Researcher: The target is a bacterial protein containing an HPt domain, and the binder is a helical minibinder of 65 residues.

Target: MSEMTRESVLHDMQEAADRMGLDLEDLQEMIVDVLDDFQEKVKQLQEALNTGDHSTVKAISHDIKGAAANYGLELPSQLASEVEKDFEGQPLEAAKKLVAVVETLCGLNLDQE

Starting binder: EEDVEEIVRRFLRRAEESDDPSEDINVFFEIVQELKEIMSREELREALRMLIQVFREMRRRRRAR

Predicted starting complex, target first:
């Protein structure tokens, strides 16, 4: 949480844009739709965790991991990778953190000032 | 040679055949990587705007079902 500021996230998005041959502005046009999708997915992830549907948990976390990595969003990608590994016998703390991180990203106004 | 519209249409067809909306985001990034090898920067920006609209349309269609 202390690592995720608007500035640090935009810096990471700039590096991702450079890797893709794009401008940061191009990624900023998409970020709202990507985060909206992540919000839907973390909601589904929570429901799958509550019902013990491990197959759905793994599928959703795998998708978030890949999309976040492409966008340079390393922290949510890392947390999604941890959720994918399935922690036996305990609440999935990584999943709770992933939900909080997605909510934080939505509050940073990453699409513009 | 495929132009921007043809590639976007290929993306849309693949998305309509999938019931998994998360695949659409990852397919989007695959298409972007392909396009950057054959387009100018300005053409790529135009393509991104088209792809964003496709992505929004796919999400809307799935919610309507």
């Amino acid at each position: 949480m202390s690592e995720m500021t608007r500035e640090s996230v935009l810096h990471d998005m700039q590096e991702a844009a450079d890797r893709m041959g794009l401008d940061l502005e191009d990624l900023q046009e998409m970020i709202v739709d990507v985060l909206d999708d992540f919000q839907e997915k973390v909601k589904q992830l929570q429901e799958a965790l509550n019902t013990g549907d491990h197959s759905t948990v793994k599928a959703i976390s795998h998708d978030i991991k890949g999309a976040a990595a492409n966008y340079g969003l390393e922290l949510p990608s890392q947390l999604a990778s941890e959720v994918e590994k399935d922690f036996e016998g305990q609440p999935l703390e990584a999943a709770k953190k992933l939900v909080a991180v997605v909510e934080t990203l939505c509050g940073l106004n990453l699409d513009q000032e | 040679e495929e132009d921007v519209e043809e590639i976007v249409r290929r993306f849309l067809r693949r998305a309509e055949e999938s019931d998994d909306p998360s695949e659409d985001i990852n397919v989007f990034f695959e298409i972007v990587q392909e396009l950057k090898e054959i387009m100018s920067r300005e053409e790529l920006r135009e393509a991104l705007r088209m792809l964003i609209q496709v992505f929004r349309e796919m999400r809307r269609r799935r919610r309507a079902r």

What is the site like?

Modeller: It is mostly helical, with hydrophobic residues such as Met20, Met30 and Tyr71 among acidic ones such as Asp33, Asp37 and Asp63. Every structure and effect on binding here is computed, not measured. Swaps are in the binder, and the residues they touch are the target's. Each design is compared with the template, the best so far.

Researcher: Take I52K with R56H, in helix 3. Ile52 rests on Met30, and Arg56 forms a salt bridge with Asp33. Does this design bind more tightly?

Modeller: No, about as tightly, by prediction, so the template stays. Lys52 pairs with Asp26 and Glu29, while His56 finds no lasting partner. Gains and losses may cancel.

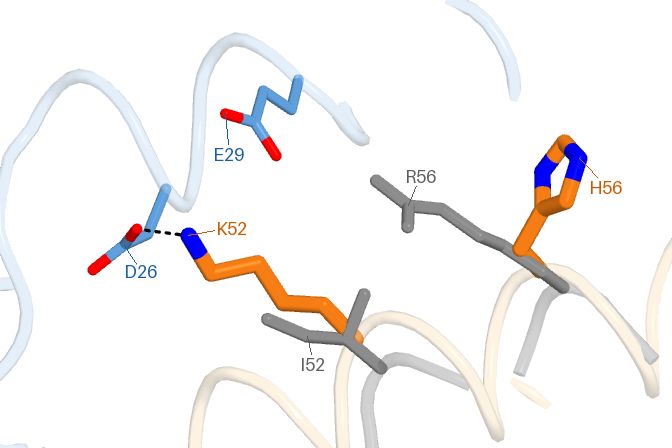
I52K and R56H near target Asp26 and Glu29, with old side chains gray, new ones orange and target residues blue. Only one of the repeated predictions is pictured each time, with dashes for its possible hydrogen bonds; the text follows the consensus of the predictions, so the two can differ.

Researcher: Pro21, in helix 2, grazes Lys41, and Arg59, in helix 3, pairs with Asp36 and Asp37. Do P21A and R59N make the binder less effective?

Modeller: No, far more effective in the model, and both enter the template. Ala21 lies against Asp33 and Asp37, and Asn59 against Asp33. The binder's Ile25 gains Met30 and Tyr71, so helix 2 may seat better, though neither swap can be credited alone.

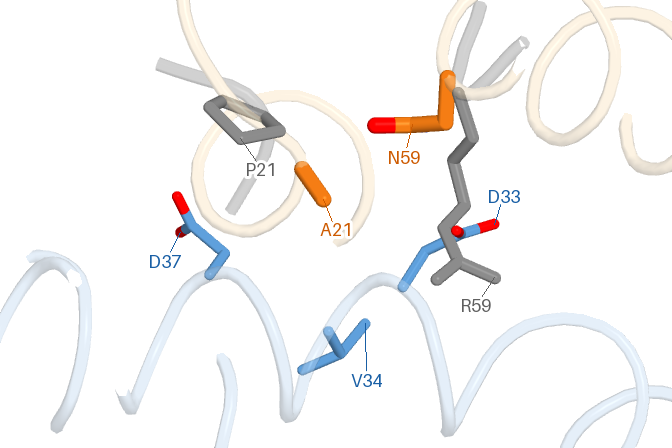
P21A and R59N with target Asp33, Val34 and Asp37.

Researcher: Loop residue Asp20 pairs with Lys41 but sits near the like charges of Asp37 and Asp63. Phe55, in helix 3, covers Met30 and Asp33. I wonder whether D20A with F55E weakens binding.

Modeller: Yes, predicted binding is far weaker, and the model cannot place the binder reliably. A glutamate facing Met30 and Asp33 could trade hydrophobic contact for repulsion, but the lost salt bridge may also matter.

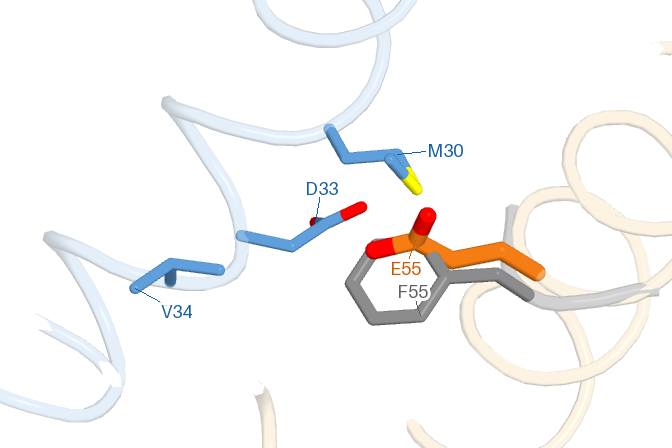
F55E laid onto the template's pose, beside target Met30, Asp33 and Val34.

Researcher: Ser22, in helix 2, hydrogen-bonds to Asp37 through both backbone and side chain, and touches Lys41. Is S22N an upgrade?

Modeller: No, it is a large predicted downgrade. Asn22 still bonds to Asp37 and reaches Phe38 and Ala67, but the backbone bond goes. The longer amide probably spoils the close approach.

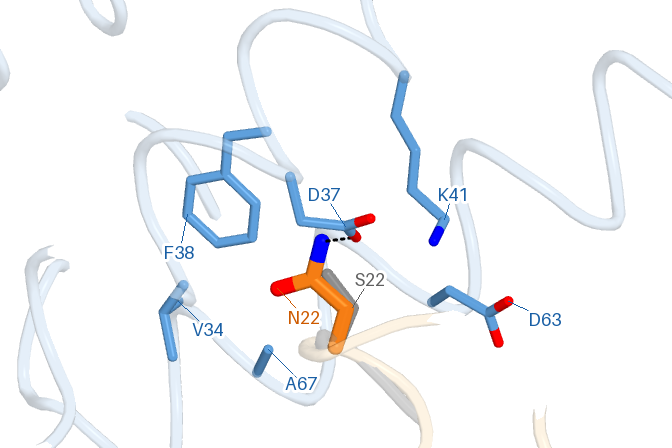
S22N among target Asp37, Phe38, Lys41 and Ala67.

Researcher: Now S22T changes that same serine on Asp37, alongside R14L in helix 1, where Arg14 has no regular target contact. Is this design worse at binding?

Modeller: No, it is predicted to be better, and becomes the template. Thr22 keeps the bonds to Asp37 and the Lys41 contact, adding Phe38 and Asp63. Retaining the hydroxyl while adding a methyl plausibly improves the fit. Leu14 stays off the interface, though it could act indirectly.

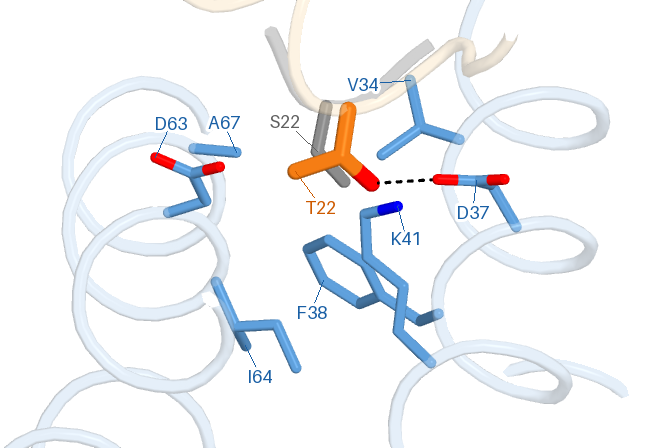
S22T with target Asp37, Phe38, Lys41 and Asp63.

Researcher: In helix 2, Val32 brushes Met20 and Leu22, while Lys36 lies along Met20 and hydrogen-bonds to the backbone of Arg19 and Met20. Do V32M and K36A make a weaker binder?

Modeller: Yes, a much weaker one, as modelled. Met32 settles against Met20 and Leu22, but Ala36 loses touch with the target. The lysine's missing bonds are the likelier cause, although crowding by methionine is possible.

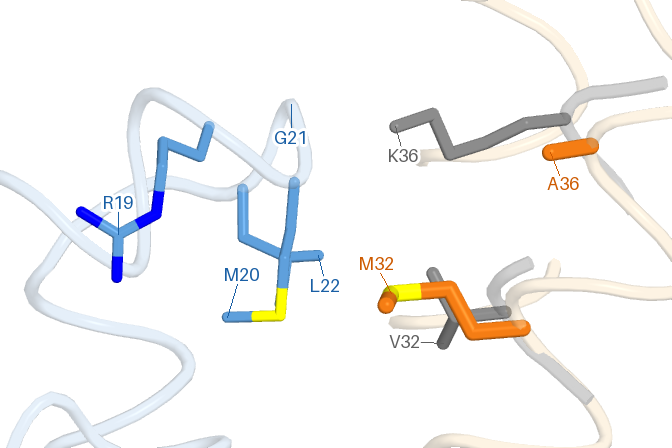
V32M and K36A beside target Arg19, Met20 and Leu22.

Researcher: Arg63, near the end of helix 3, only skims Asp33. Does the R63Y design bind more tightly?

Modeller: No, it is expected to bind far less tightly. Tyr63 hydrogen-bonds to Asp37, but the binder's Asp20, Ala21 and Thr22 lose contact with Lys41, Asp33 and Phe38, respectively. The ring may disturb that stretch, and positive charge may suit this acidic area better.

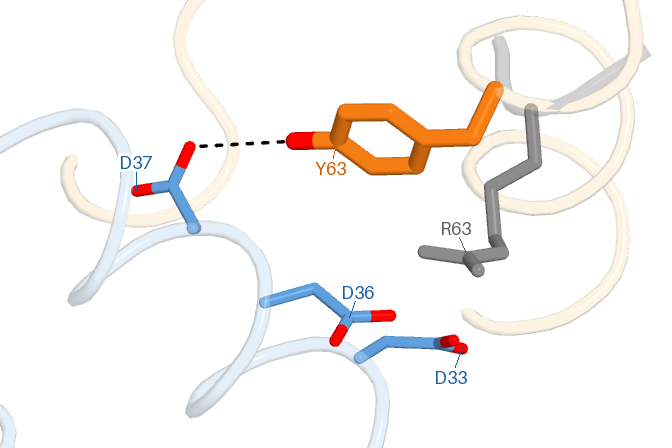
R63Y near target Asp33, Asp36 and Asp37.

Researcher: Phe29, in helix 2, nestles among Met20, Leu27, Asn70 and Tyr71, and Arg63 still skims Asp33. Does F29L with R63N render the binder less effective?

Modeller: Yes, far less effective by prediction, with no trustworthy binding arrangement. Leucine may fill the hydrophobic patch poorly, but Arg63's charge disappears too, so the cause is unresolved.

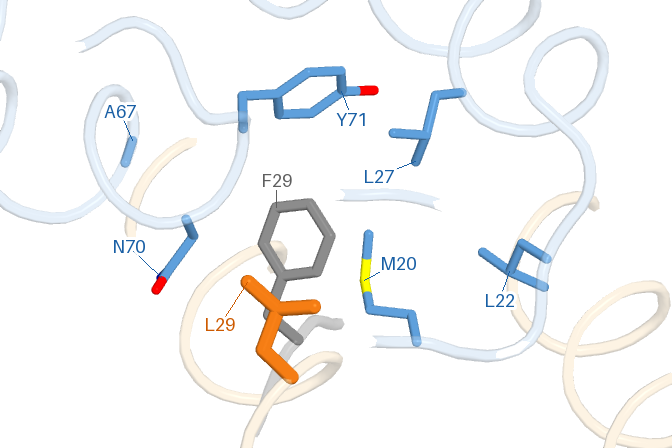
F29L with target Met20, Leu27, Asn70 and Tyr71.

Researcher: Leu48, in helix 3, leans on the target's loop at Leu22. Can you tell me whether L48V weakens binding?

Modeller: Predicted binding is stronger, in fact, and Val48 joins the template. It keeps Leu22 and adds Asp26. The binder's Val32 gains Met20, while its Lys36 loses the bond to Met20's backbone and its Arg45 the bridge to Asp26. These mixed changes do not clearly explain the gain.

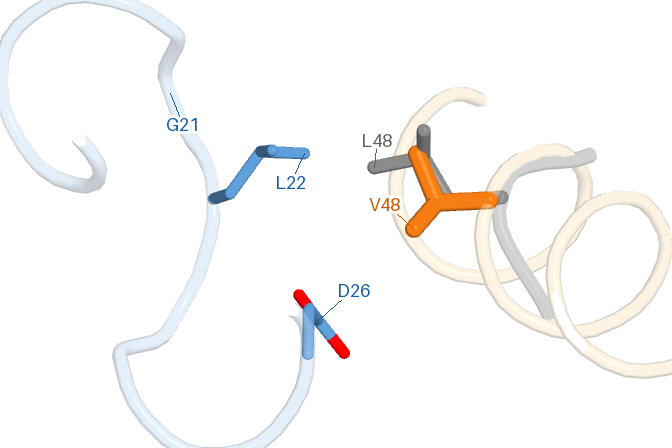
L48V beside target Gly21, Leu22 and Asp26.

Researcher: Thr22 bonds to Asp37 and touches Phe38, Lys41 and Asp63. Is T22W an upgrade on the template?

Modeller: No, the model makes it a steep downgrade. Trp22 reaches further, to Ile64 and Ala67, but gives up the hydrogen bonds to Asp37. As with asparagine, extra contact apparently cannot replace a small hydroxyl side chain.

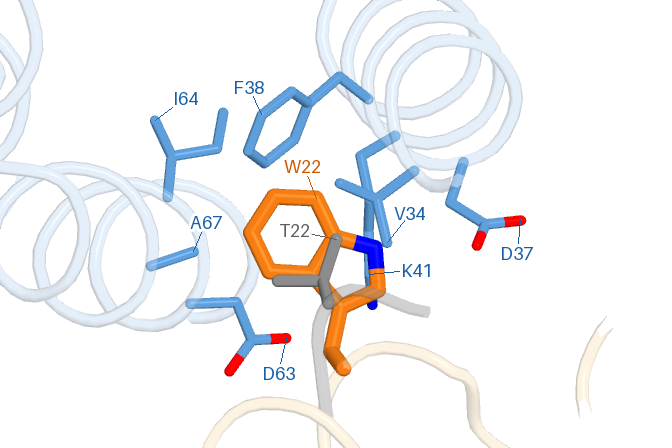
T22W among target Asp37, Phe38, Ile64 and Ala67.

Researcher: What about F29W alone, replacing the ring that meets Met20, Leu27, Asn70 and Tyr71? Is it worse at binding?

Modeller: Yes, it is computed to be worse. Trp29 picks up Leu22 but loses Tyr71, which suggests that the larger ring fits this patch less well.

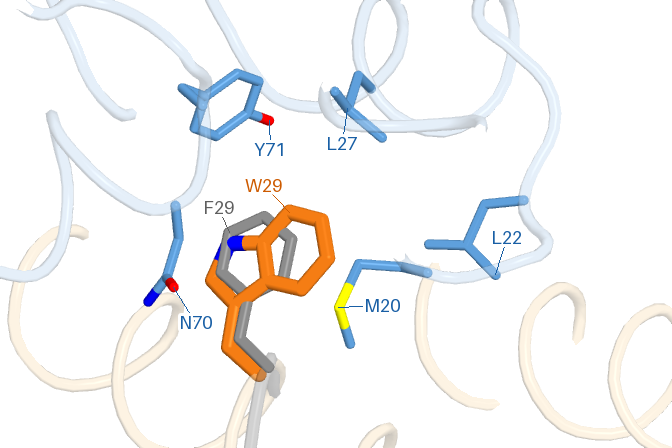
F29W with target Met20, Leu22, Leu27, Asn70 and Tyr71.

Researcher: Gln33, in helix 2, touches Met20, and Phe55 lies over Met30 and Asp33. Do Q33G and F55S make this a weaker binder?

Modeller: Yes, far weaker in the prediction, and it docks differently. Gly33 has no stable contact, and Ser55 just brushes Asn70. Removing the ring strips hydrophobic cover, and glycine can loosen a helix, so either might be responsible.

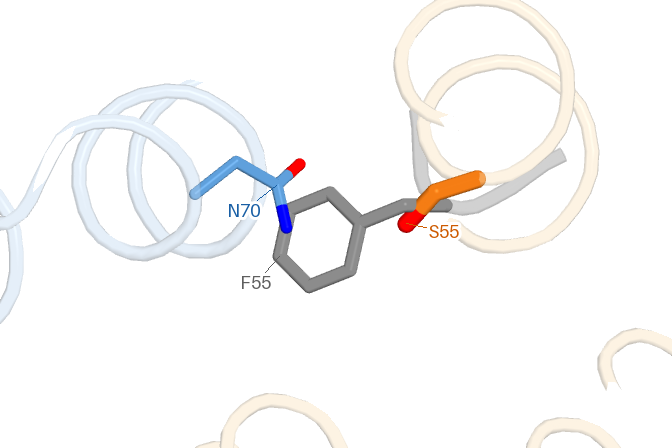
F55S near target Asn70, with the template laid onto the new pose.

Researcher: Asn26, in helix 2, sits against Ala67 and hydrogen-bonds to the backbone of Asp63 and Ala67. Does N26D bind more tightly?

Modeller: No, far less tightly, according to the model. The binder shifts position, and its Asp26 holds no steady contact. Aspartate cannot donate hydrogen bonds to backbone carbonyls as the amide can, and the target's Asp63 probably repels it.

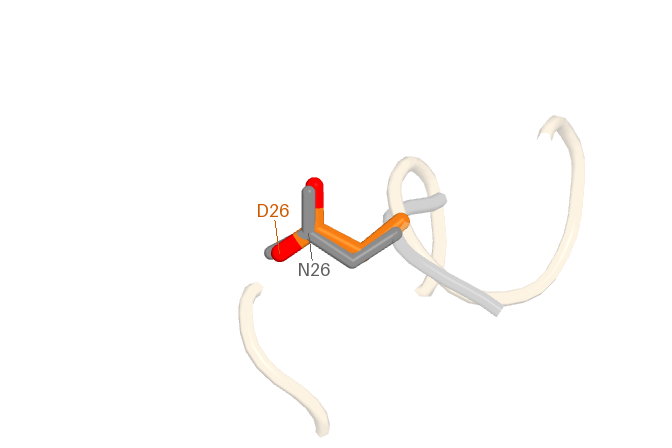
N26D, with no target residue close enough to be drawn.

Researcher: Phe28, in helix 2, contacts Met30, and Arg45, in helix 3, lightly touches Asp23. Do F28P and R45T leave the binder less effective?

Modeller: Yes, its predicted binding is far poorer, and no dependable complex emerges. Proline likely disrupts the helix as well as removing the ring, while threonine takes positive charge away from an acidic patch. Their effects cannot be separated.

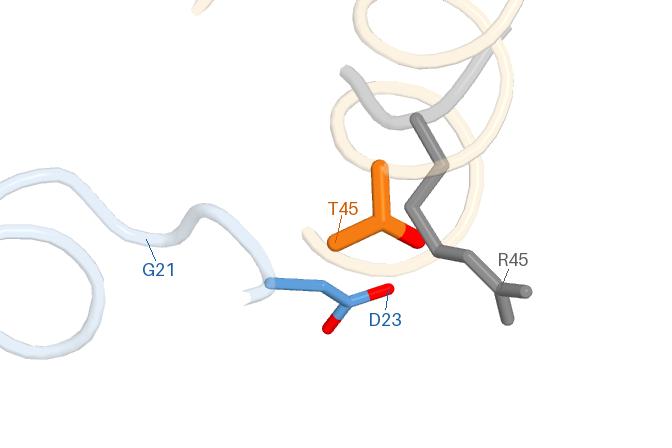
R45T laid onto the template's pose, near target Gly21 and Asp23.

Researcher: Asp20 pairs with Lys41 next to Asp37, and Phe29 still spans Met20, Leu27, Asn70 and Tyr71. I wonder whether D20E with F29V weakens binding.

Modeller: Yes, the model expects weaker binding. Glu20 keeps the salt bridge but lies near both Asp37 and Asp63, and Val29 loses Leu27 and Tyr71. Added repulsion and an underfilled patch could each contribute.

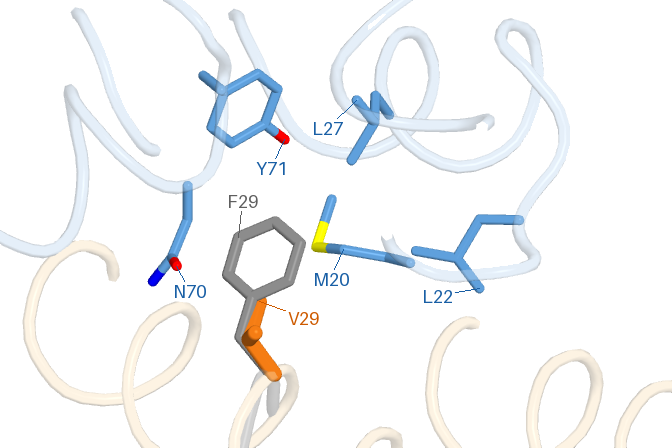
F29V with target Met20, Leu27, Asn70 and Tyr71.

Researcher: Consider D20S with L44F. Asp20 again sits between attraction to Lys41 and repulsion from Asp37, and Leu44, in helix 3, touches Gly21. Is that an upgrade?

Modeller: Yes, a predicted upgrade, and both are kept. Ser20 gives up the salt bridge and hydrogen-bonds to Asp37, as the backbone of the binder's Ala21 now does. Phe44 covers Gly21 and Leu22. Relieved repulsion and broader loop contact are both plausible reasons.

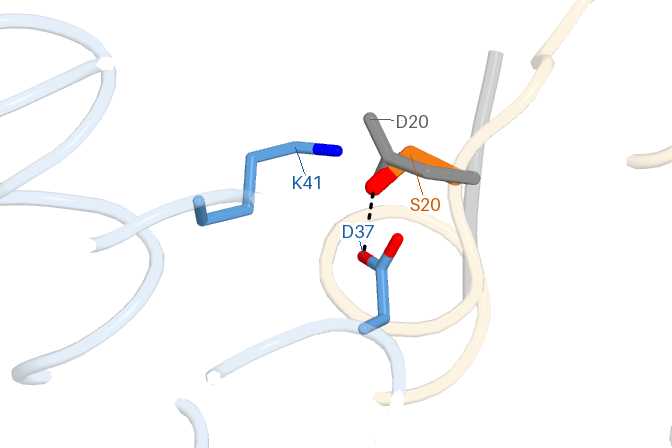
D20S with target Asp37 and Lys41.

Researcher: Which design is best overall?

Modeller: That last one, carrying R14L, D20S, P21A, S22T, L44F, L48V and R59N. It is predicted to bind far better than the start, with a confidently modelled interface.

Final binder: EEDVEEIVRRFLRLAEESDSATEDINVFFEIVQELKEIMSREEFREAVRMLIQVFREMNRRRRAR

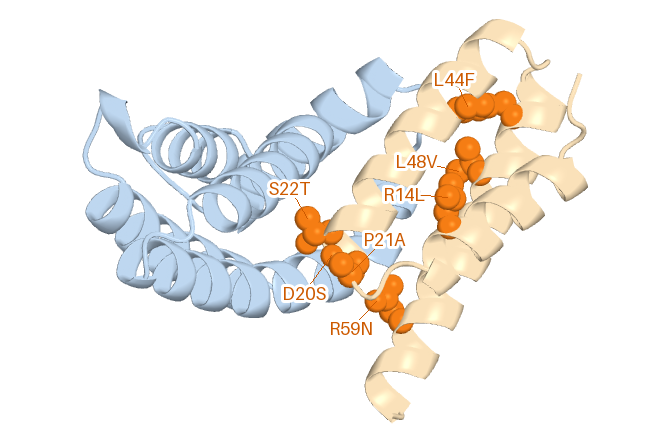
The final complex, with the target pale blue, the binder pale orange and side chains that differ from the start as orange spheres.

Researcher: So what does this target want from a binder?

Modeller: The predictions favor small residues at binder positions 20 to 22 that hydrogen-bond to the target's Asp37, particularly serine or threonine at 22. They also favor the binder's Asn26, an amide that bonds to the target's backbone at Asp63 and Ala67.

For hydrophobic contact, they favor phenylalanine at 29 against the target's Met20, Leu27 and Tyr71, and valine at 48 on its Leu22. The best design also covers the target's Met30 with Ile25, Phe28 and Phe55, and its loop with Phe44, while the binder's Lys36 bonds to the backbone of the target's Arg19. None of those five is tested alone.

The binder's Arg45, Arg56 and Arg63 complement the acidic surface, yet salt bridges are not all essential, since improved designs drop those at 20 and 59. The predictions argue against bulk at 22, aspartate at 26, tryptophan at 29 and tyrosine at 63, and more tentatively against proline or glycine within helix 2.